The target is a nucleotide-binding protein from Desulfurococcaceae, possibly a single domain of it.

Target sequence: MGRVVLDTSVVAKSVLAPPRYLERDIYKREIETRQKIRVILSLLEKMNYKVFFPKAGIIEVASVLKRSGMPREHVLKVVESLNNTFIVIDEDVVYDKALEVALTTAPSGFDTYFLALALLTDSLLVTDDKGMANQARRLRLNVIFVRETSTEEIRAKLLGQ

Starting nanobody, numbered sequentially along the chain: QVQLQESGGGLVQAGGSLRLSCAASGSTSSIRVSDWDRQAPGKQRELVATILPGDVLAYADSVKGRFTISRDNAKNTVYLQMNSLKPEDTAVYYCNAHVPRRGGIGLDYWGQGTQVTVSS

All complexes described here are computed, and the binding outcomes drawn from them are predictions rather than measurements.

The first trial makes the replacement D35N in CDR1 of the binder, where D35 forms salt bridges with the target's R3 and K50. Predicted affinity decreases sharply, and the starting design remains the parent. The model cannot place the variant reliably. Asparagine is about the size of aspartate but neutral, which suggests that these basic target residues need a charged partner.

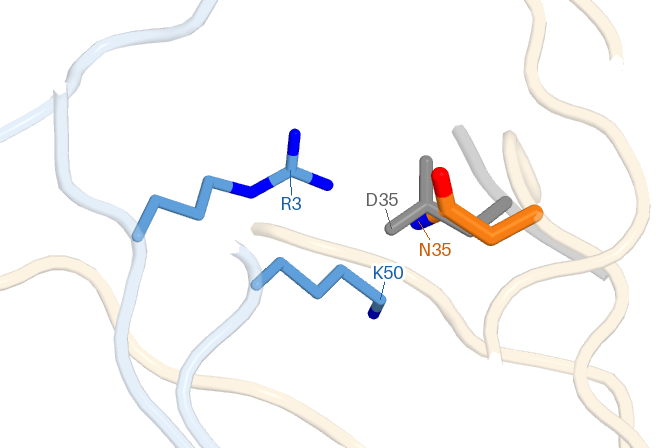
D35N beside target R3 and K50, with the old side chain in gray, the new one in orange and target residues in blue. In every panel, a dashed line is a polar contact in that particular model; the description keeps to bonds found in a majority of the models.

Trial 2 introduces G104F in CDR3, at a glycine whose backbone hydrogen-bonds to target N142. The variant is expected to be a stronger binder and becomes the parent. F104 keeps that bond, and the contacts shift elsewhere. In CDR2, L52 gains packing against target T121, P53 against L120 and V56 against V93. The binder gives up the hydrogen bonds from its R32 and R45 to target L119 and N48, respectively, and its V33 leaves target T121. The ring makes no clear contact of its own, so the benefit may be indirect, with a less flexible CDR3 settling CDR2 onto the target's nonpolar helical surface.

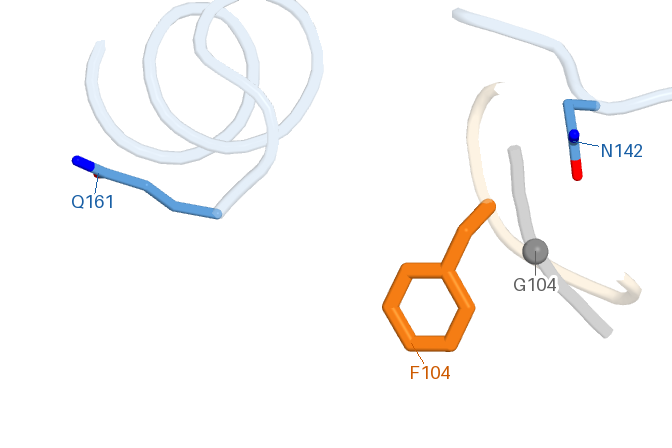
G104F with target N142 and Q161.

In trial 3, L52I alters a CDR2 leucine that rests against target L120 and T121. Predicted affinity is lower, and the parent is kept. I52 only grazes L120, binder P53 and V56 lose their packing, and binder K64 loses a salt bridge to target D90. New packing of binder V33 on target T121 and binder L57 on target V93 does not compensate. Isoleucine is similarly hydrophobic but branches nearer the backbone, so the difference is probably one of shape.

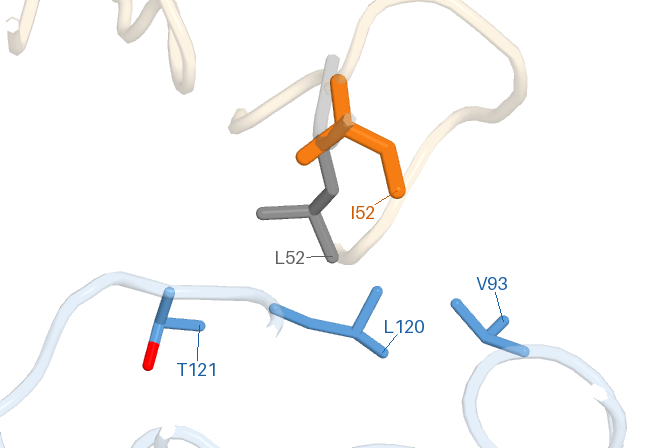
L52I with target V93, L120 and T121.

Trial 4 tests V33I in CDR1, where the valine lies against target R3. By the model, the variant is much less likely to bind, and it is set aside. No dependable complex emerges. The extra methylene may crowd R3, which also pairs with the binder's D35 and D108.

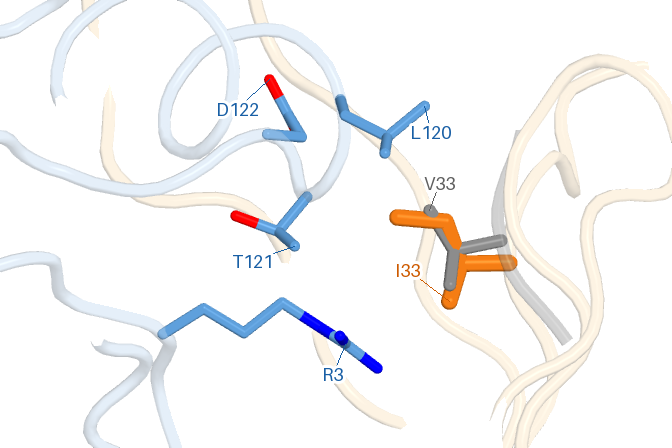
V33I with target R3, L120, T121 and D122.

Trial 5 applies D35E to the binder aspartate that bridges target R3 and K50. The replacement is expected to hurt badly and is not retained. Its binding geometry is uncertain. Glutamate keeps the charge but carries it farther out, so together with D35N this result suggests that the position needs both a negative charge and a short reach.

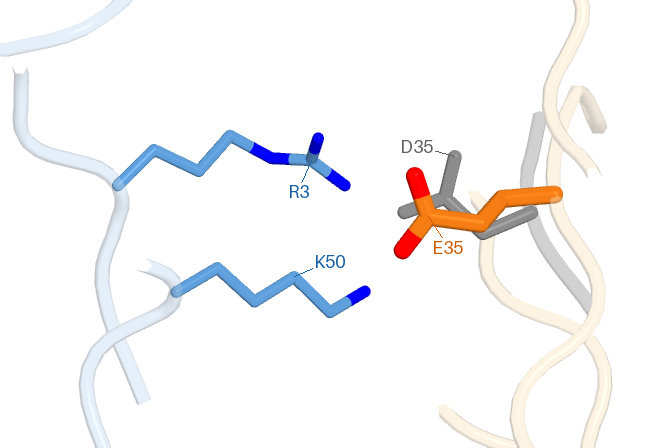
D35E laid onto the parent's pose, with target R3 and K50.

In trial 6, D108E changes the CDR3 aspartate that forms a salt bridge with target R3. Predicted affinity decreases steeply, leaving the parent unchanged. The model finds no convincing arrangement of the chains. Charge alone again appears insufficient, perhaps because the longer side chain cannot meet R3 where the other binder residues hold it.

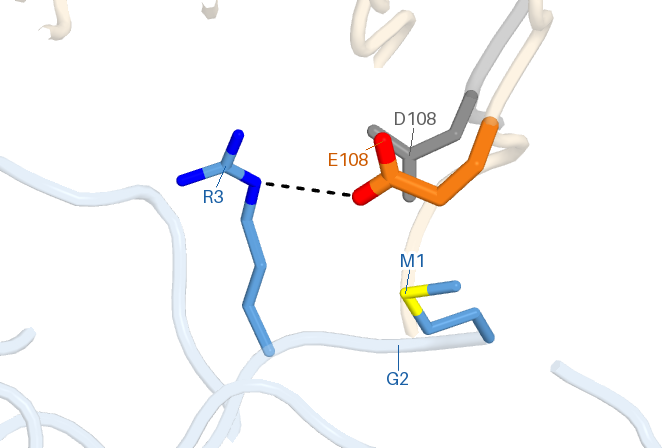
D108E with target M1, G2 and R3.

Trial 7 places L52E at the CDR2 position that contacts target L120 and T121. This variant is expected to be a far weaker binder and is dropped. It has no well-defined pose. A carboxylate would have to shed water to sit against this largely nonpolar patch, probably with little in return.

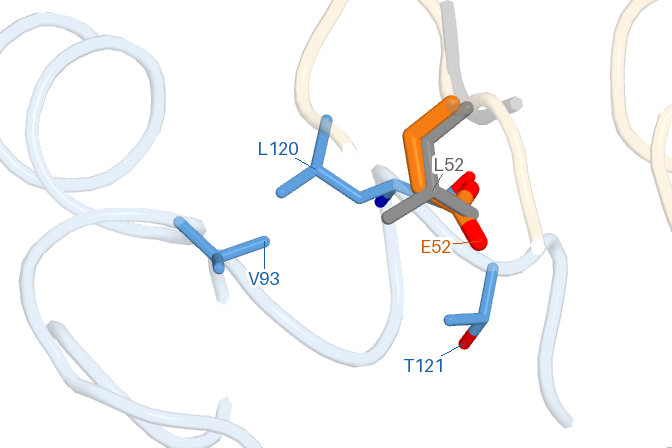
L52E laid onto the parent's pose, with target V93, L120 and T121.

Trial 8 makes L57F in CDR2, where the parent's leucine only brushes target V93. Predicted affinity is much lower, so L57 stays. The variant cannot be positioned with confidence. So light a contact does not explain the loss, although the ring might disturb the conformation of CDR2.

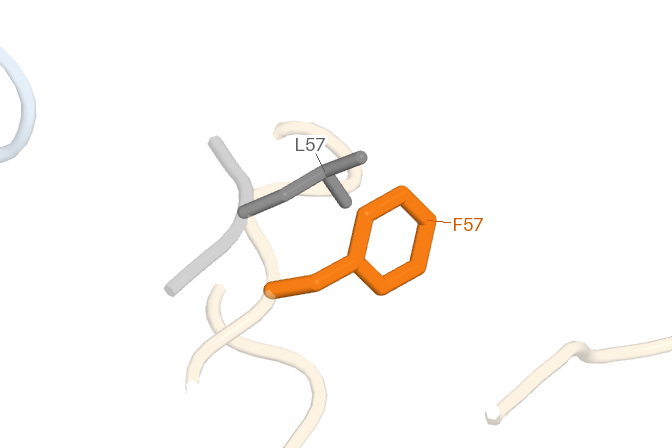
L57F, with no target residue close enough to be drawn.

In trial 9, D108Y replaces the CDR3 acid paired with target R3. The model makes binding far less likely, and the parent stands. No reliable interface is obtained. Tyrosine removes the charge and adds bulk, either of which could disrupt the pairing with R3.

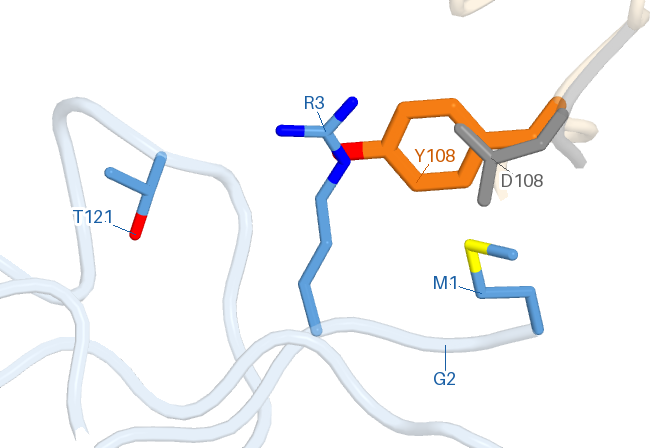
D108Y laid onto the parent's pose, with target M1, G2, R3 and T121.

Trial 10 introduces I105P in CDR3, at an isoleucine that makes only glancing contact with target G2, Y49, N142, K157 and L158. Predicted affinity increases, and this design, carrying G104F/I105P, becomes the parent. P105 retains just a light touch on N142, so added contact does not account for the gain. Proline restricts the backbone and may hold the loop in a shape suited to binding.

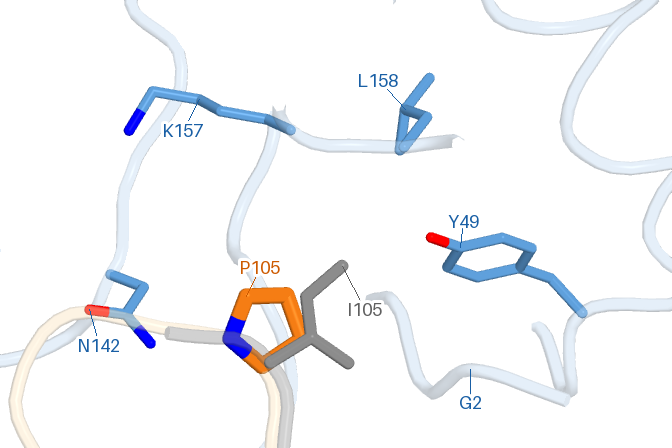
I105P with target G2, Y49, N142, K157 and L158.

Trial 11 tests L52N, at the binder leucine seated on target L120 and T121. A large drop in predicted affinity follows, and the replacement is discarded. The model yields no trustworthy complex. Asparagine branches where leucine does but is polar. With isoleucine and glutamate also disfavored, the site seems to need both the shape and the hydrophobicity of leucine.

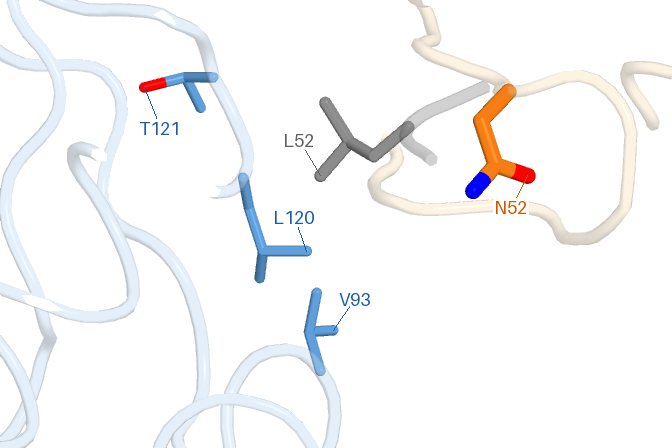
L52N laid onto the parent's pose, with target V93, L120 and T121.

In trial 12, R101K alters a CDR3 arginine in marginal contact with target D122. The variant is expected to be a much weaker binder and is not carried forward. K101 makes no persistent contact with the target. Since the charge is preserved and the original contact is faint, the size of the effect is not explained by the interface.

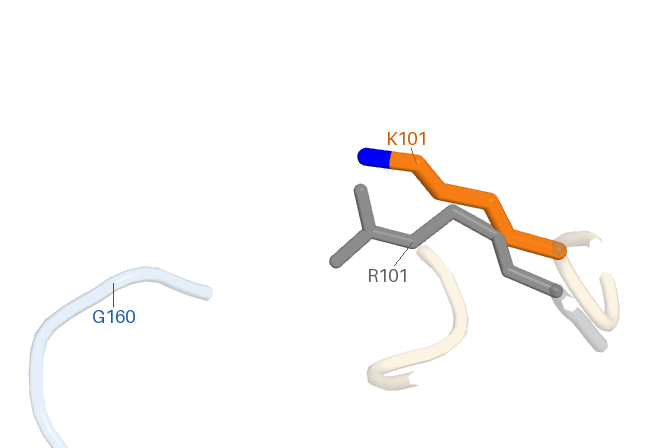
R101K with target G160.

Trial 13 makes P53V in CDR2, where the proline sits against target L120. The replacement is expected to help, and it joins G104F/I105P in the parent. V53 keeps the packing and adds a backbone-to-backbone hydrogen bond with L120, while binder V56 now also contacts L120. Valine has the backbone NH that proline lacks, which probably permits the new bond while the side chain stays compact and nonpolar. The gain comes despite binder D61 approaching the like-charged target D90.

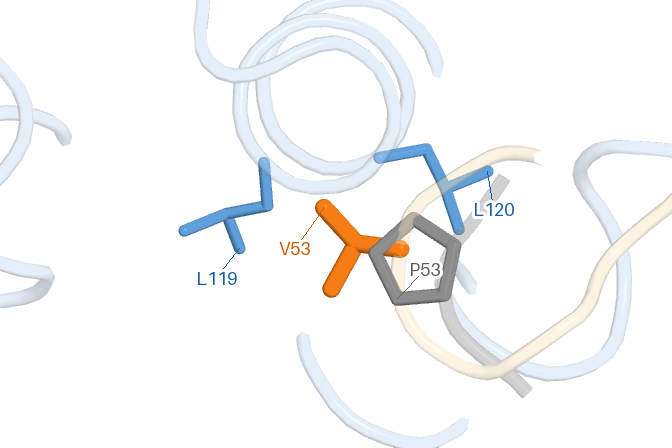
P53V with target L119 and L120.

Trial 14 applies P100G to the CDR3 proline that lies against target D122. Predicted affinity decreases greatly, and P100 is kept. The variant's placement on the target is unresolved. Glycine removes the packing surface and frees the backbone, and either change could unsettle the loop.

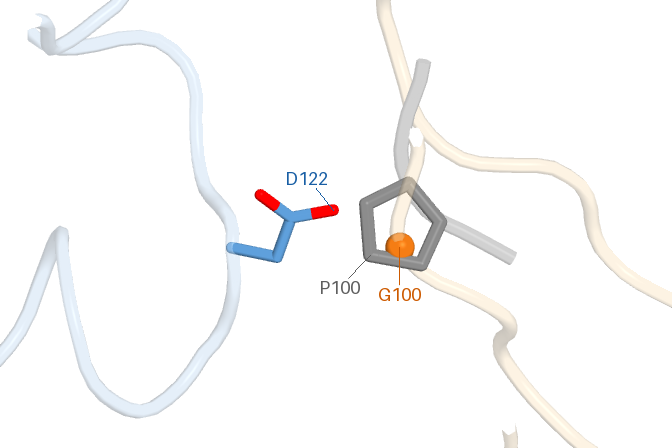
P100G with target D122.

In trial 15, G103I replaces a CDR3 glycine that lightly touches target N142. Binding is much less likely by the model, so the parent is retained. I103 only skims target N142 and K157, and binder P100 loses its packing on target D122. Binder V33 gains packing on target R3, binder F104 gains packing on target Q161, and binder H98 bonds to the backbone of target D122. These additions evidently do not suffice, possibly because a branched residue strains a backbone conformation that glycine adopts easily.

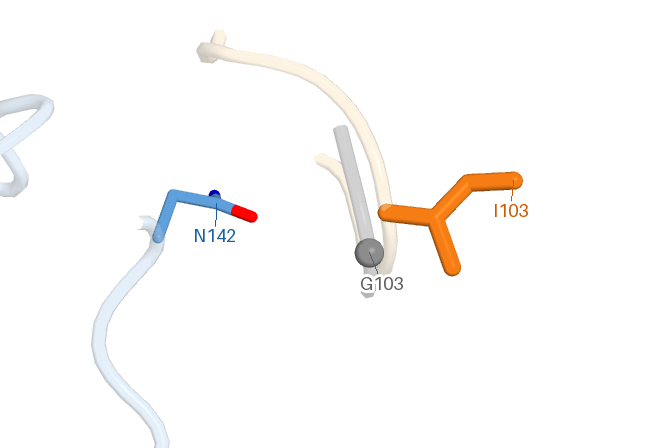
G103I with target N142.

Trial 16 introduces D108H at the CDR3 partner of target R3. Predicted affinity is far lower, and the aspartate remains. H108 contacts target M1 and hydrogen-bonds to its backbone, and binder G103 gains a backbone bond to target N142. However, the salt bridge to R3 is gone, as is the hydrogen bond from binder N96 to R3. Taken with D108E and D108Y, this points to a short acidic side chain as the requirement, with contact to M1 a poor substitute.

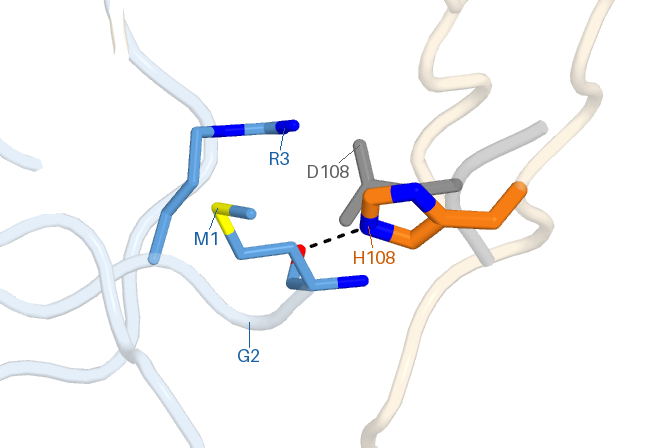
D108H with target M1, G2 and R3.

Trial 17 tests V53K in CDR2, where the valine packs against target L120 and shares a backbone hydrogen bond with it. The replacement is expected to hurt severely and is not adopted. K53 has no stable target contact, binder V56 leaves target L120, and binder A58 leaves target V93. In CDR1, R32 regains its bond to target L119 and V33 contacts target R3 and T121, while binder D61 moves away from target D90. Lysine also has a backbone NH, so the advantage of valine probably depends on its small nonpolar side chain as well.

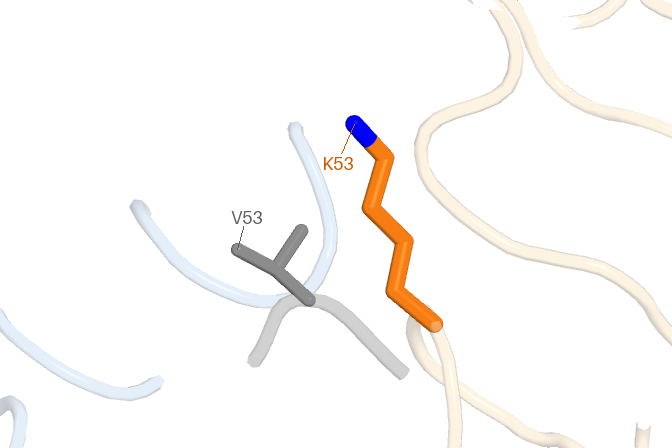
V53K with the parent laid onto the variant's pose and no target residue close enough to be drawn.

The best design overall carries P53V/G104F/I105P. Its predicted affinity is much higher than that of the starting nanobody, and its interface is modeled with confidence.

Final sequence: QVQLQESGGGLVQAGGSLRLSCAASGSTSSIRVSDWDRQAPGKQRELVATILVGDVLAYADSVKGRFTISRDNAKNTVYLQMNSLKPEDTAVYYCNAHVPRRGFPGLDYWGQGTQVTVSS

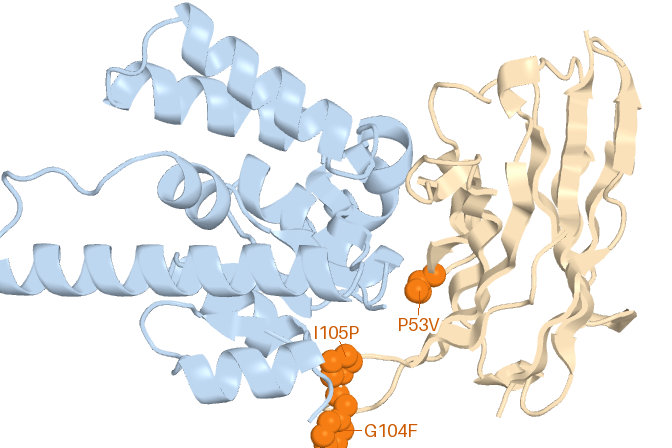
The whole final complex, with the target in pale blue, the binder in pale orange and the side chains that differ from the start as orange spheres.

Against this target, the predictions favor short acidic side chains around the target's R3 and K50. Binder D35 pairs with R3 and K50, and binder D108 with R3, and even glutamate is disfavored at either position. Other polar contacts in the final model go untested: binder D37 with target K50, binder N96 with target R3, binder H98 with target R3 and D122, and binder K64 with target D90.

On the patch formed by target V93, L120 and T121, the predictions favor closely fitted nonpolar residues in CDR2. These are leucine at binder position 52 and valine at 53, whose backbone can bond to L120, supported by V56 and A58. In CDR3, near target D122 and N142, they favor P100, R101, G103, F104 and P105, several of which probably act through loop shape. The changes to avoid in the binder are losing or lengthening the acids at 35 and 108, placing polar or charged side chains at 52 or lysine at 53, adding bulk at 33, 57 or 103, and putting glycine at 100. Even similar side chains, such as isoleucine at 52 or lysine at 101, lower predicted affinity.